Q: The target is a cytochrome c domain-containing protein from Flavobacteriaceae: MKSINIPILLLSLIILSGCSNDSQSDLVEEQNPGASVTYSNTIQAIINNNCVGCHSNPPRNGAPFPLSNFDEVSTRANSGQLLRAISRQTGEPRAMPPSGRLPQATIDLVEQWIDEGLQEN

The starting binder is a nanobody: AVQLQASGGGFVQPGGSLRLSCAASGFTLDTGRMGWFRQAPGKEREFVSSILVRIGYTNYADSVKGRFTISRDNSKNTVYLQMNSLRAEDTATYYCAKRQYRGGGTSNYYWGQGTQVTVSS

Co-folded model of the target and the binder:
Amino acid sequence: MKSINIPILLLSLIILSGCSNDSQSDLVEEQNPGASVTYSNTIQAIINNNCVGCHSNPPRNGAPFPLSNFDEVSTRANSGQLLRAISRQTGEPRAMPPSGRLPQATIDLVEQWIDEGLQEN
Amino acid sequence: AVQLQASGGGFVQPGGSLRLSCAASGFTLDTGRMGWFRQAPGKEREFVSSILVRIGYTNYADSVKGRFTISRDNSKNTVYLQMNSLRAEDTATYYCAKRQYRGGGTSNYYWGQGTQVTVSS
């Protein structure tokens, strides 16, 4: 009767059922705190993999500024320069990266980061 | 609940101007992407313009660039579409919408009721 009869198994099943709000799935947008996007968890990797080759410190290949840390990236994001550059179509003047436009899903993560207030962590 | 109220439509001669308003309630207009779409009878709904509210980053469909201007007034919880140099092709029901981020780069969309714009001699 003790701990075995209330076993973690039954409580785990109740919690993991995720049935807590099947009827609440209709209200997903109001009750969905989804994963936040931060510089450290998402944006740093995007920038390092796609931008820092030229936007290093010091900048190379004619890049006008570095994007090597949170403050530098968040400054360009806050001004709209970052989103404007990566949103241009491949081949447009000042479209970034020069090698081709990032996948739209990646751009959407940058937009979410800006919308959420440019959180570092 | 999120509610969007579009207004300001009407009849106008070619070359005329109208200003549409989208008043928001149930949320504060300080984040998200607000946008205008239009649908003429027998046609698919098409993008007109949008604004990323936090930083004021705007986008326009090619067909309206230079004639339409999107703006916001956060103190009135309202987004505007100034439509100048109107043409018969601009005749449509105009809808405002909100993109609400849910995390991981995903979003939900909310739509207001439409307001009719008719451009005719």
């Amino acid at each position: 009767m003790k701990s075995i009869n209330i076993p973690i198994l039954l409580l785990s099943l109740i919690i993991l059922s995720g049935c807590s709000n099947d009827s609440q799935s209709d209200l997903v947008e109001e009750q969905n705190p989804g994963a936040s996007v931060t510089y450290s968890n998402t944006i740093q990797a995007i920038i390092n993999n796609n931008c820092v080759g030229c936007h290093s410190n010091p900048p190379r290949n004619g890049a006008p500024f570095p994007l090597s840390n949170f403050d530098e990236v968040s400054t360009r994001a806050n001004s709209g320069q970052l989103l404007r550059a990566i949103s241009r179509q491949t081949g447009e003047p000042r479209a970034m990266p020069p090698s081709g436009r990032l996948p739209q899903a990646t751009i959407d993560l940058v937009e979410q980061w800006i919308d959420e207030g440019l959180q570092e962590n | 609940a999120v509610q969007l109220q579009a207004s300001g439509g009407g009849f106008v001669q070619p070359g005329g101007s109208l200003r549409l308003s989208c008043a928001a309630s149930g949320f504060t207009l300080d984040t998200g992407r607000m946008g205008w779409f239009r649908q003429a009878p027998g046609k698919e709904r098409e993008f007109v313009s949008s604004i990323l509210v936090r930083i004021g980053y705007t986008n326009y469909a090619d067909s309206v660039k230079g004639r339409f201007t999107i703006s916001r007034d956060n103190s009135k919880n309202t987004v505007y579409l100034q439509m100048n140099s109107l043409r018969a092709e601009d005749t449509a029901t105009y809808y405002c919408a909100k993109r609400q981020y849910r995390g991981g780069g995903t979003s939900n969309y909310y739509w207001g009721q439409g307001t009719q714009v008719t451009v005719s001699s």

Where do they meet?

A: At a mostly helical site. The target offers an acidic stretch (Asp108, Glu111, Asp115) beside a more hydrophobic patch around Leu83 and Ile114. Numbering is sequential along each chain, with no antibody scheme. All structures and outcomes here are computed, not measured.

The binder's Arg33 (CDR1) and Arg99 (CDR3) form salt bridges with target Glu111 and Asp108, respectively. Its Tyr101 hydrogen-bonds to target Glu111, and its Gly32 and Arg54 to target Asp115. In CDR2, Leu52, Ile55 and Tyr57 cover the hydrophobic patch.

Q: With that design as the template, what happens to binding in the I55Y/R102L variant?

A: It likely drops sharply. Binder Ile55 rests against target Asn78 and Ile114, while binder Arg102 only grazes the target around Pro33. The variant has no reliable pose, so its contacts are unknown. Tyrosine may be too bulky at 55, but either change could be responsible.

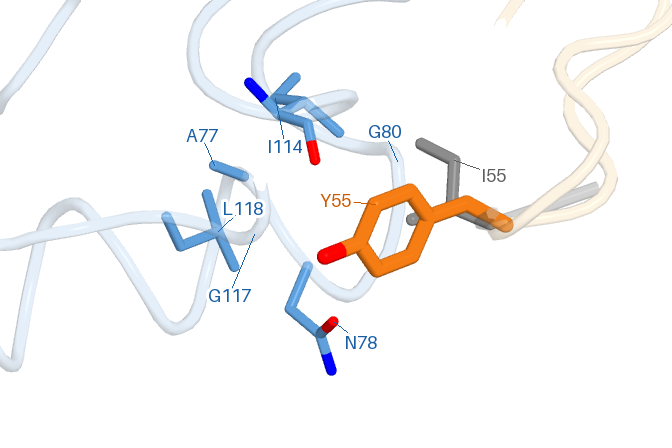
I55Y overlaid on the earlier pose, with the old side chain gray, the new one orange, and target residues including Asn78 and Ile114 blue. Each close-up shows one of several predicted models, with close polar atoms joined by dashes; the text follows the consensus of the predictions, so the two can differ.

Q: Is binding lost with I55H alone?

A: Yes, predicted binding declines, and again the binder cannot be placed with confidence. A flat, polar histidine is probably a poor substitute for a branched hydrocarbon against target Ile114. The template stays.

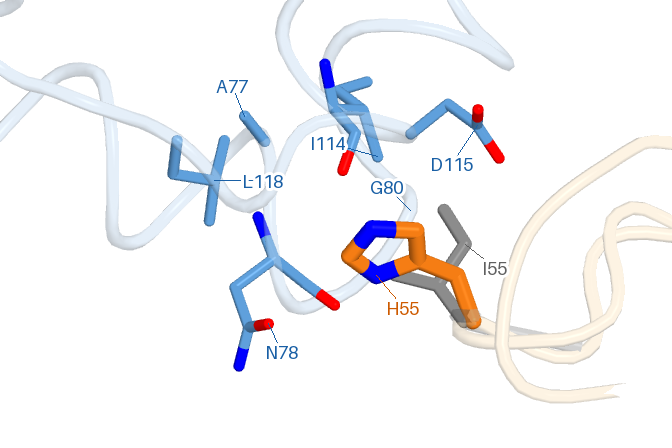
I55H overlaid on the earlier pose, near target Asn78, Gly80 and Ile114.

Q: Is Y57A/Y101R expected to keep, gain or lose binding?

A: It is expected to lose a great deal. Binder Tyr57 lies against target Leu83 and Arg84, and binder Tyr101 spreads over target Glu111, Gln112 and Asp115. No dependable pose emerges without them. Removing two rings plausibly costs more packing than a positive charge near the acids can repay.

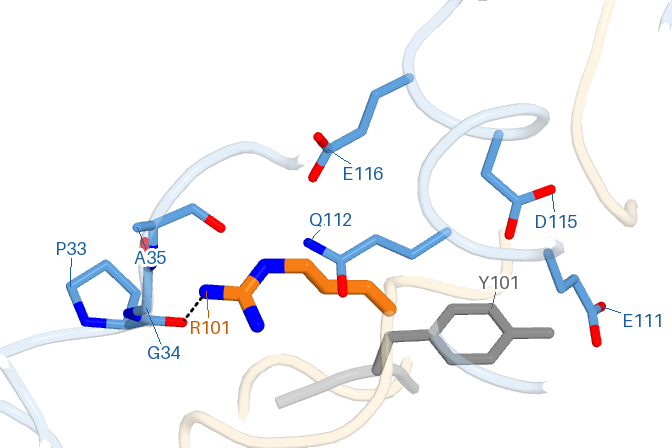
Y101R, with target Glu111, Gln112 and Asp115.

Q: Gain, loss or no change from G32Y/R54Y?

A: A large predicted loss. In the template, the backbone of binder Gly32 hydrogen-bonds to target Asp115, and binder Arg54 bonds to that aspartate's backbone. The variant's placement is too uncertain to read. Added bulk may crowd this corner, though the step cannot say which tyrosine is at fault.

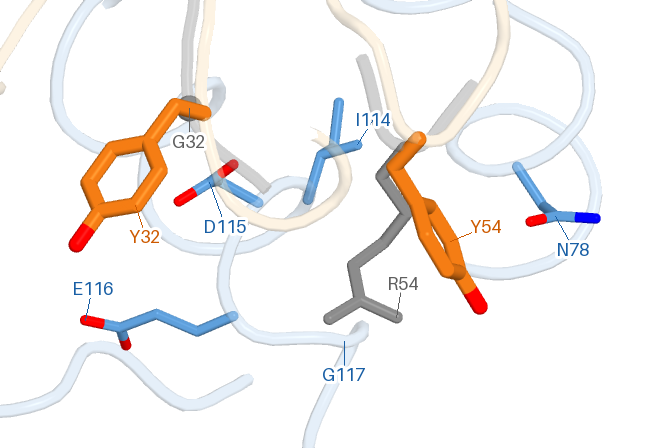
G32Y and R54Y overlaid on the earlier pose, near target Ile114, Asp115 and Gly117.

Q: Before I put Y57F on the order sheet, does it hurt binding?

A: No, it is predicted to help, making this the new template. The pose shifts, and binder Phe57 keeps target Leu83 and Arg84 while adding Gly80. Only a hydroxyl is removed, which suggests that a wholly nonpolar ring settles better on this patch.

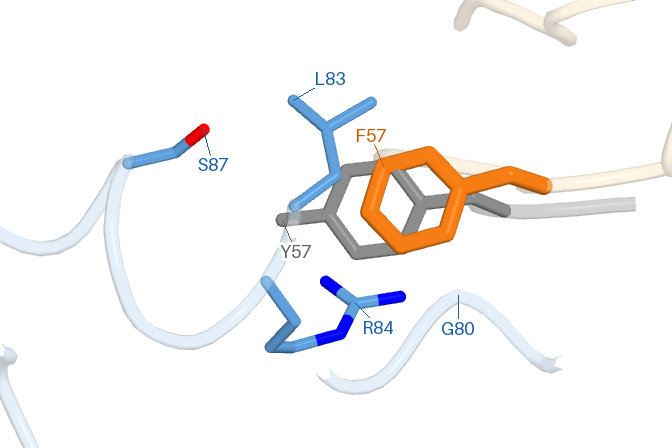
Y57F, with target Gly80, Leu83 and Arg84.

Q: With Phe57 in place, what happens to binding in the R54G/Y101F variant?

A: It likely falls steeply, and no trustworthy pose remains. Glycine removes the side chain that lies along target Asp115 and Gly117, and may loosen CDR2. Phenylalanine lacks the hydroxyl that tyrosine can offer target Glu111. Either loss, or both together, could matter.

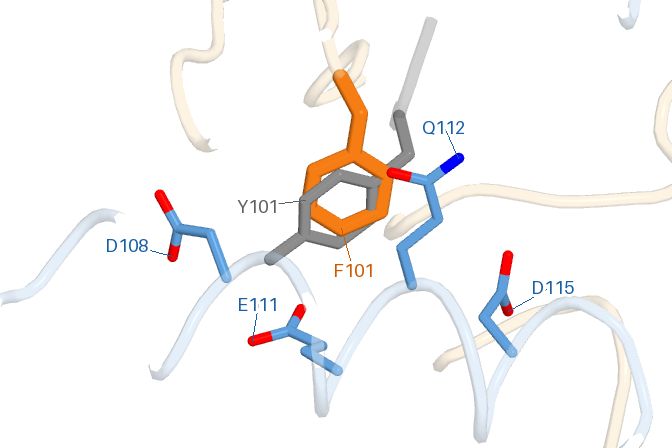
Y101F, with target Asp108, Glu111, Gln112 and Asp115.

Q: Is binding lost with I55N/Y101F?

A: Yes, modelled binding weakens. Binder Phe101 covers the same residues as the tyrosine but loses the hydrogen bond to target Glu111. Binder Asn55 only brushes target Ile114, as might be expected of a polar amide beside a hydrocarbon. In the shifted pose, binder Thr31 meets target Asp115, while binder Phe57 leaves target Leu83 and Arg84 for Ser79. Both changes give something up, so neither can be singled out.

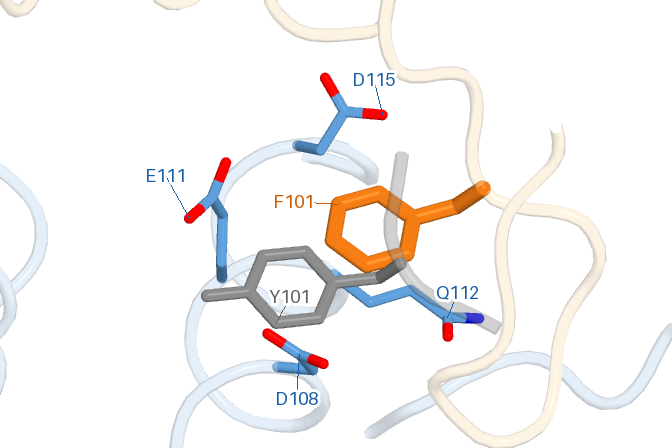
Y101F in the I55N/Y101F variant, beside target Asp108, Glu111, Gln112 and Asp115.

Q: Should I expect N59Q/R99K to keep, gain or lose binding?

A: It is likely to gain, and both changes join the template. Binder Arg99 pairs only with target Asp108, whereas Lys99 bridges both Asp108 and Glu111. The pose shifts, and binder Gly105 loses its backbone hydrogen bond to target Gln112. Binder position 59 stays peripheral, skimming target Ser87 instead of Arg84. Lysine's compact charge sitting between two acids is a plausible explanation, but this step does not isolate it.

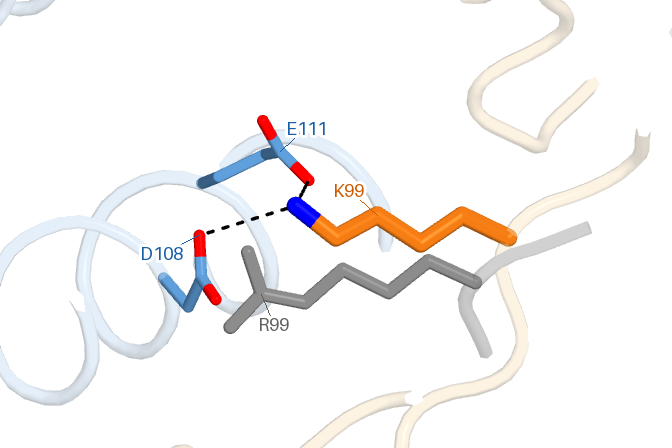
R99K, with target Asp108 and Glu111.

Q: Gain, loss or no change from N108S?

A: Essentially no change is predicted. Binder position 108, in CDR3, makes no consistent contact with the target as either asparagine or serine. The template keeps its asparagine.

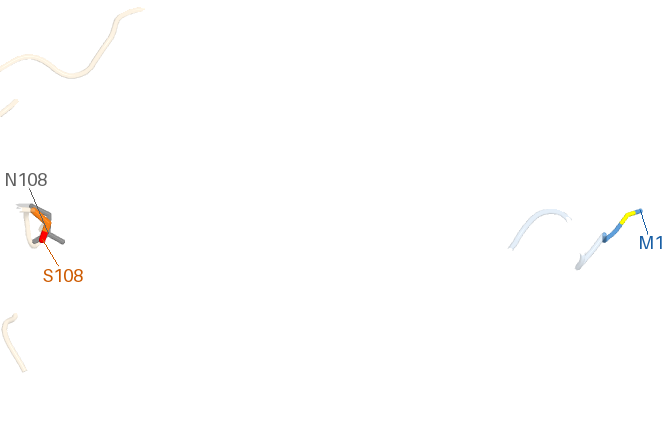
N108S, with target Met1.

Q: Before I order R54I, does it hurt binding?

A: No, it is predicted to be about neutral. Binder Arg54 hydrogen-bonds to the backbone of target Asp115 and rests on Asp115 and Gly117. Ile54 gives up that bond and lies against target Ile114 and Asp115. The new hydrophobic contact may offset the lost polar one. Arg54 stays in the template.

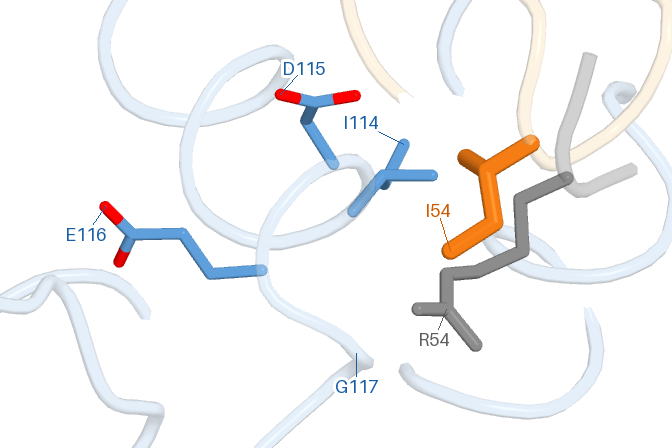
R54I, with target Ile114, Asp115 and Gly117.

Q: What happens to binding in the L52I/G105E variant?

A: It likely goes down a long way. Binder Leu52 touches target Glu111, Ile114 and Asp115, but Ile52, branched nearer the backbone, keeps only Glu111 in a shifted pose. In CDR3, binder Gly105 skims target Ala105, Asp108 and Leu109, and Glu105 just reaches Asp108. Lost packing and an extra negative charge beside an acidic surface are both plausible causes.

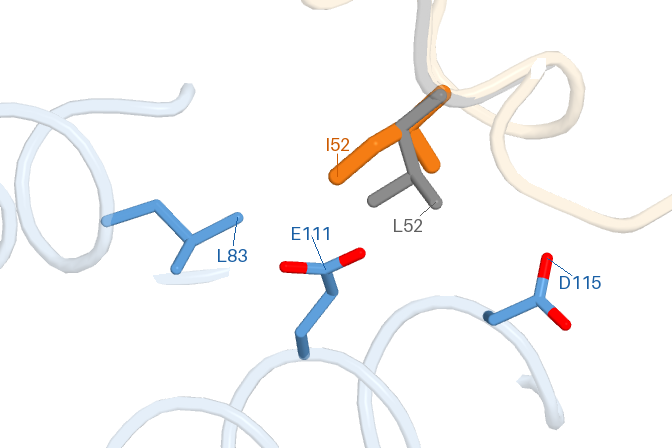
L52I with the old binder overlaid on the new pose, near target Leu83, Glu111 and Asp115.

Q: Is binding lost with I55W?

A: Yes, computed binding declines. Binder Trp55 keeps the isoleucine's contact with target Ile114 and adds Ser79, Gly80 and Leu83, but the pose moves. Binder Leu52 comes off target Ile114 and Asp115, binder Arg54 switches its hydrogen bonding from target Asp115 to Asn78, and the backbone of binder Gly103 picks up target Gln112. The large ring seems to win its own contacts at the expense of its neighbours' fit.

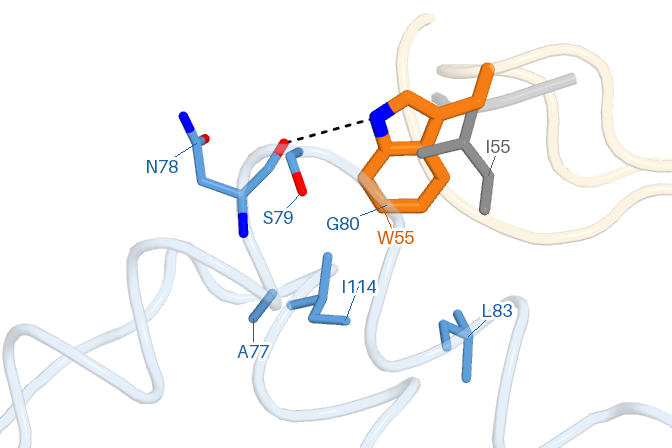
I55W with the old binder overlaid on the new pose, near target Ser79, Gly80, Leu83 and Ile114.

Q: Is K99R/T106G expected to keep, gain or lose binding?

A: It is likely to lose binding. Restoring arginine at binder position 99 keeps the salt bridge to target Asp108 but drops the one to Glu111. Binder position 106, also in CDR3, has no lasting contact either way, though glycine could make the loop floppier. This agrees with the earlier step in favoring lysine, although both comparisons include a second change.

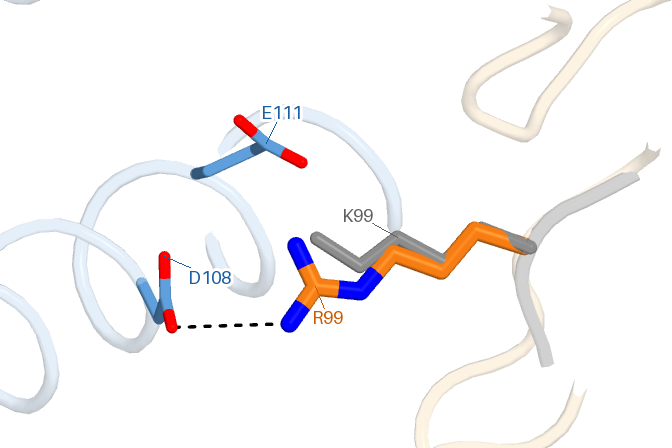
K99R with the old binder overlaid on the new pose, near target Asp108 and Glu111.

Q: Gain, loss or no change from Y101D/G105P?

A: A heavy predicted loss. Binder Tyr101 hydrogen-bonds to target Glu111 and covers the acidic helix, whereas Asp101 brings a negative charge close to target Asp115. Binder Pro105 loses the glycine's light contacts. As the pose shifts, binder Lys99 loses its salt bridges and binder Arg54 its bond to target Asp115. Repulsion and the missing ring probably contribute, and proline may also distort CDR3.

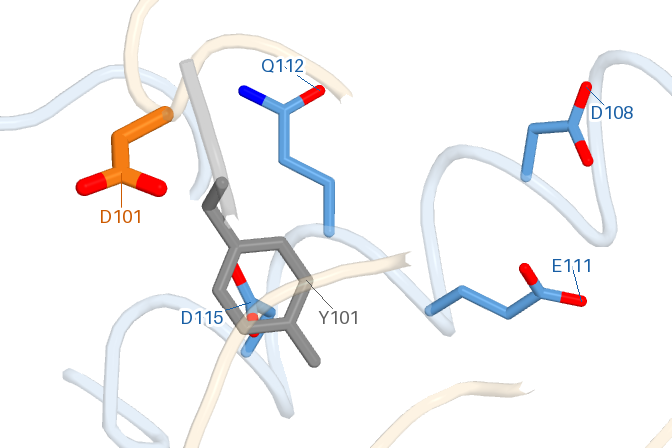
Y101D, with target Asp108, Glu111, Gln112 and Asp115.

Q: Before T31H/N108S goes on the order sheet, does it hurt binding?

A: No, it improves predicted binding, and both changes enter the template. In CDR1, binder Thr31 hardly reaches target Asp115, while the larger His31 rests against it. Binder Ser108 still has no consistent contact. Since N108S alone is about neutral on the same template, the histidine probably supplies the gain.

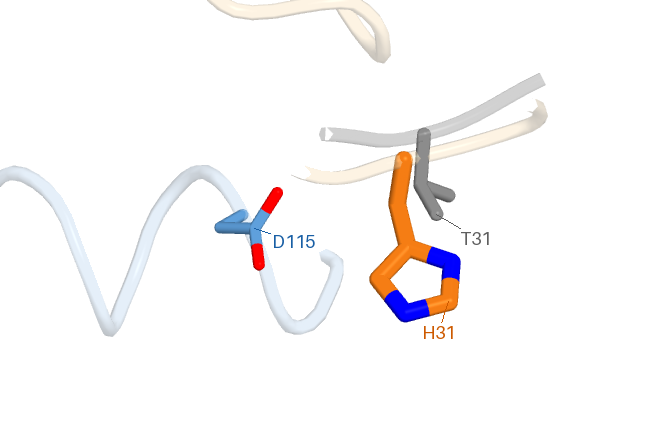
T31H, with target Asp115.

Q: Which design comes out best overall?

A: The one carrying T31H/Y57F/N59Q/R99K/N108S. It is predicted to bind far better than the start, with a confidently modelled interface: AVQLQASGGGFVQPGGSLRLSCAASGFTLDHGRMGWFRQAPGKEREFVSSILVRIGFTQYADSVKGRFTISRDNSKNTVYLQMNSLRAEDTATYYCAKKQYRGGGTSSYYWGQGTQVTVSS

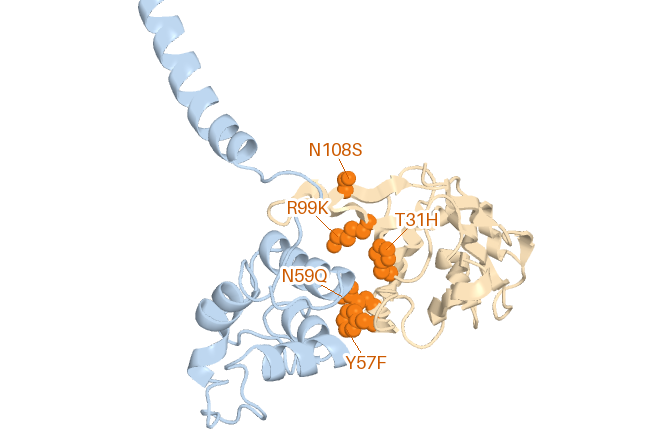
The final complex, with the target pale blue, the binder pale orange, and the side chains that differ from the start as orange spheres.

Q: What does this target want from a binder?

A: Along the acidic helix, the predictions favor positive charges and hydrogen-bond donors. Binder Lys99 bridges target Asp108 and Glu111, binder Arg33 also pairs with Glu111, and binder Ser107 bonds to Asp108. Binder Tyr101 supplies both a ring and a hydroxyl, while binder His31 and the Gly32 backbone meet target Asp115.

On the hydrophobic patch, they favor closely fitting nonpolar side chains in CDR2: Leu52 and Ile55 against target Ile114, and Phe57 against target Gly80, Leu83 and Arg84. Binder position 54 accepts arginine or isoleucine.

They disfavor aromatic or polar replacements at binder position 55. Acidic residues at 101 or 105 and removal of the rings at 57 or 101 also look best avoided, though that evidence comes only from paired changes.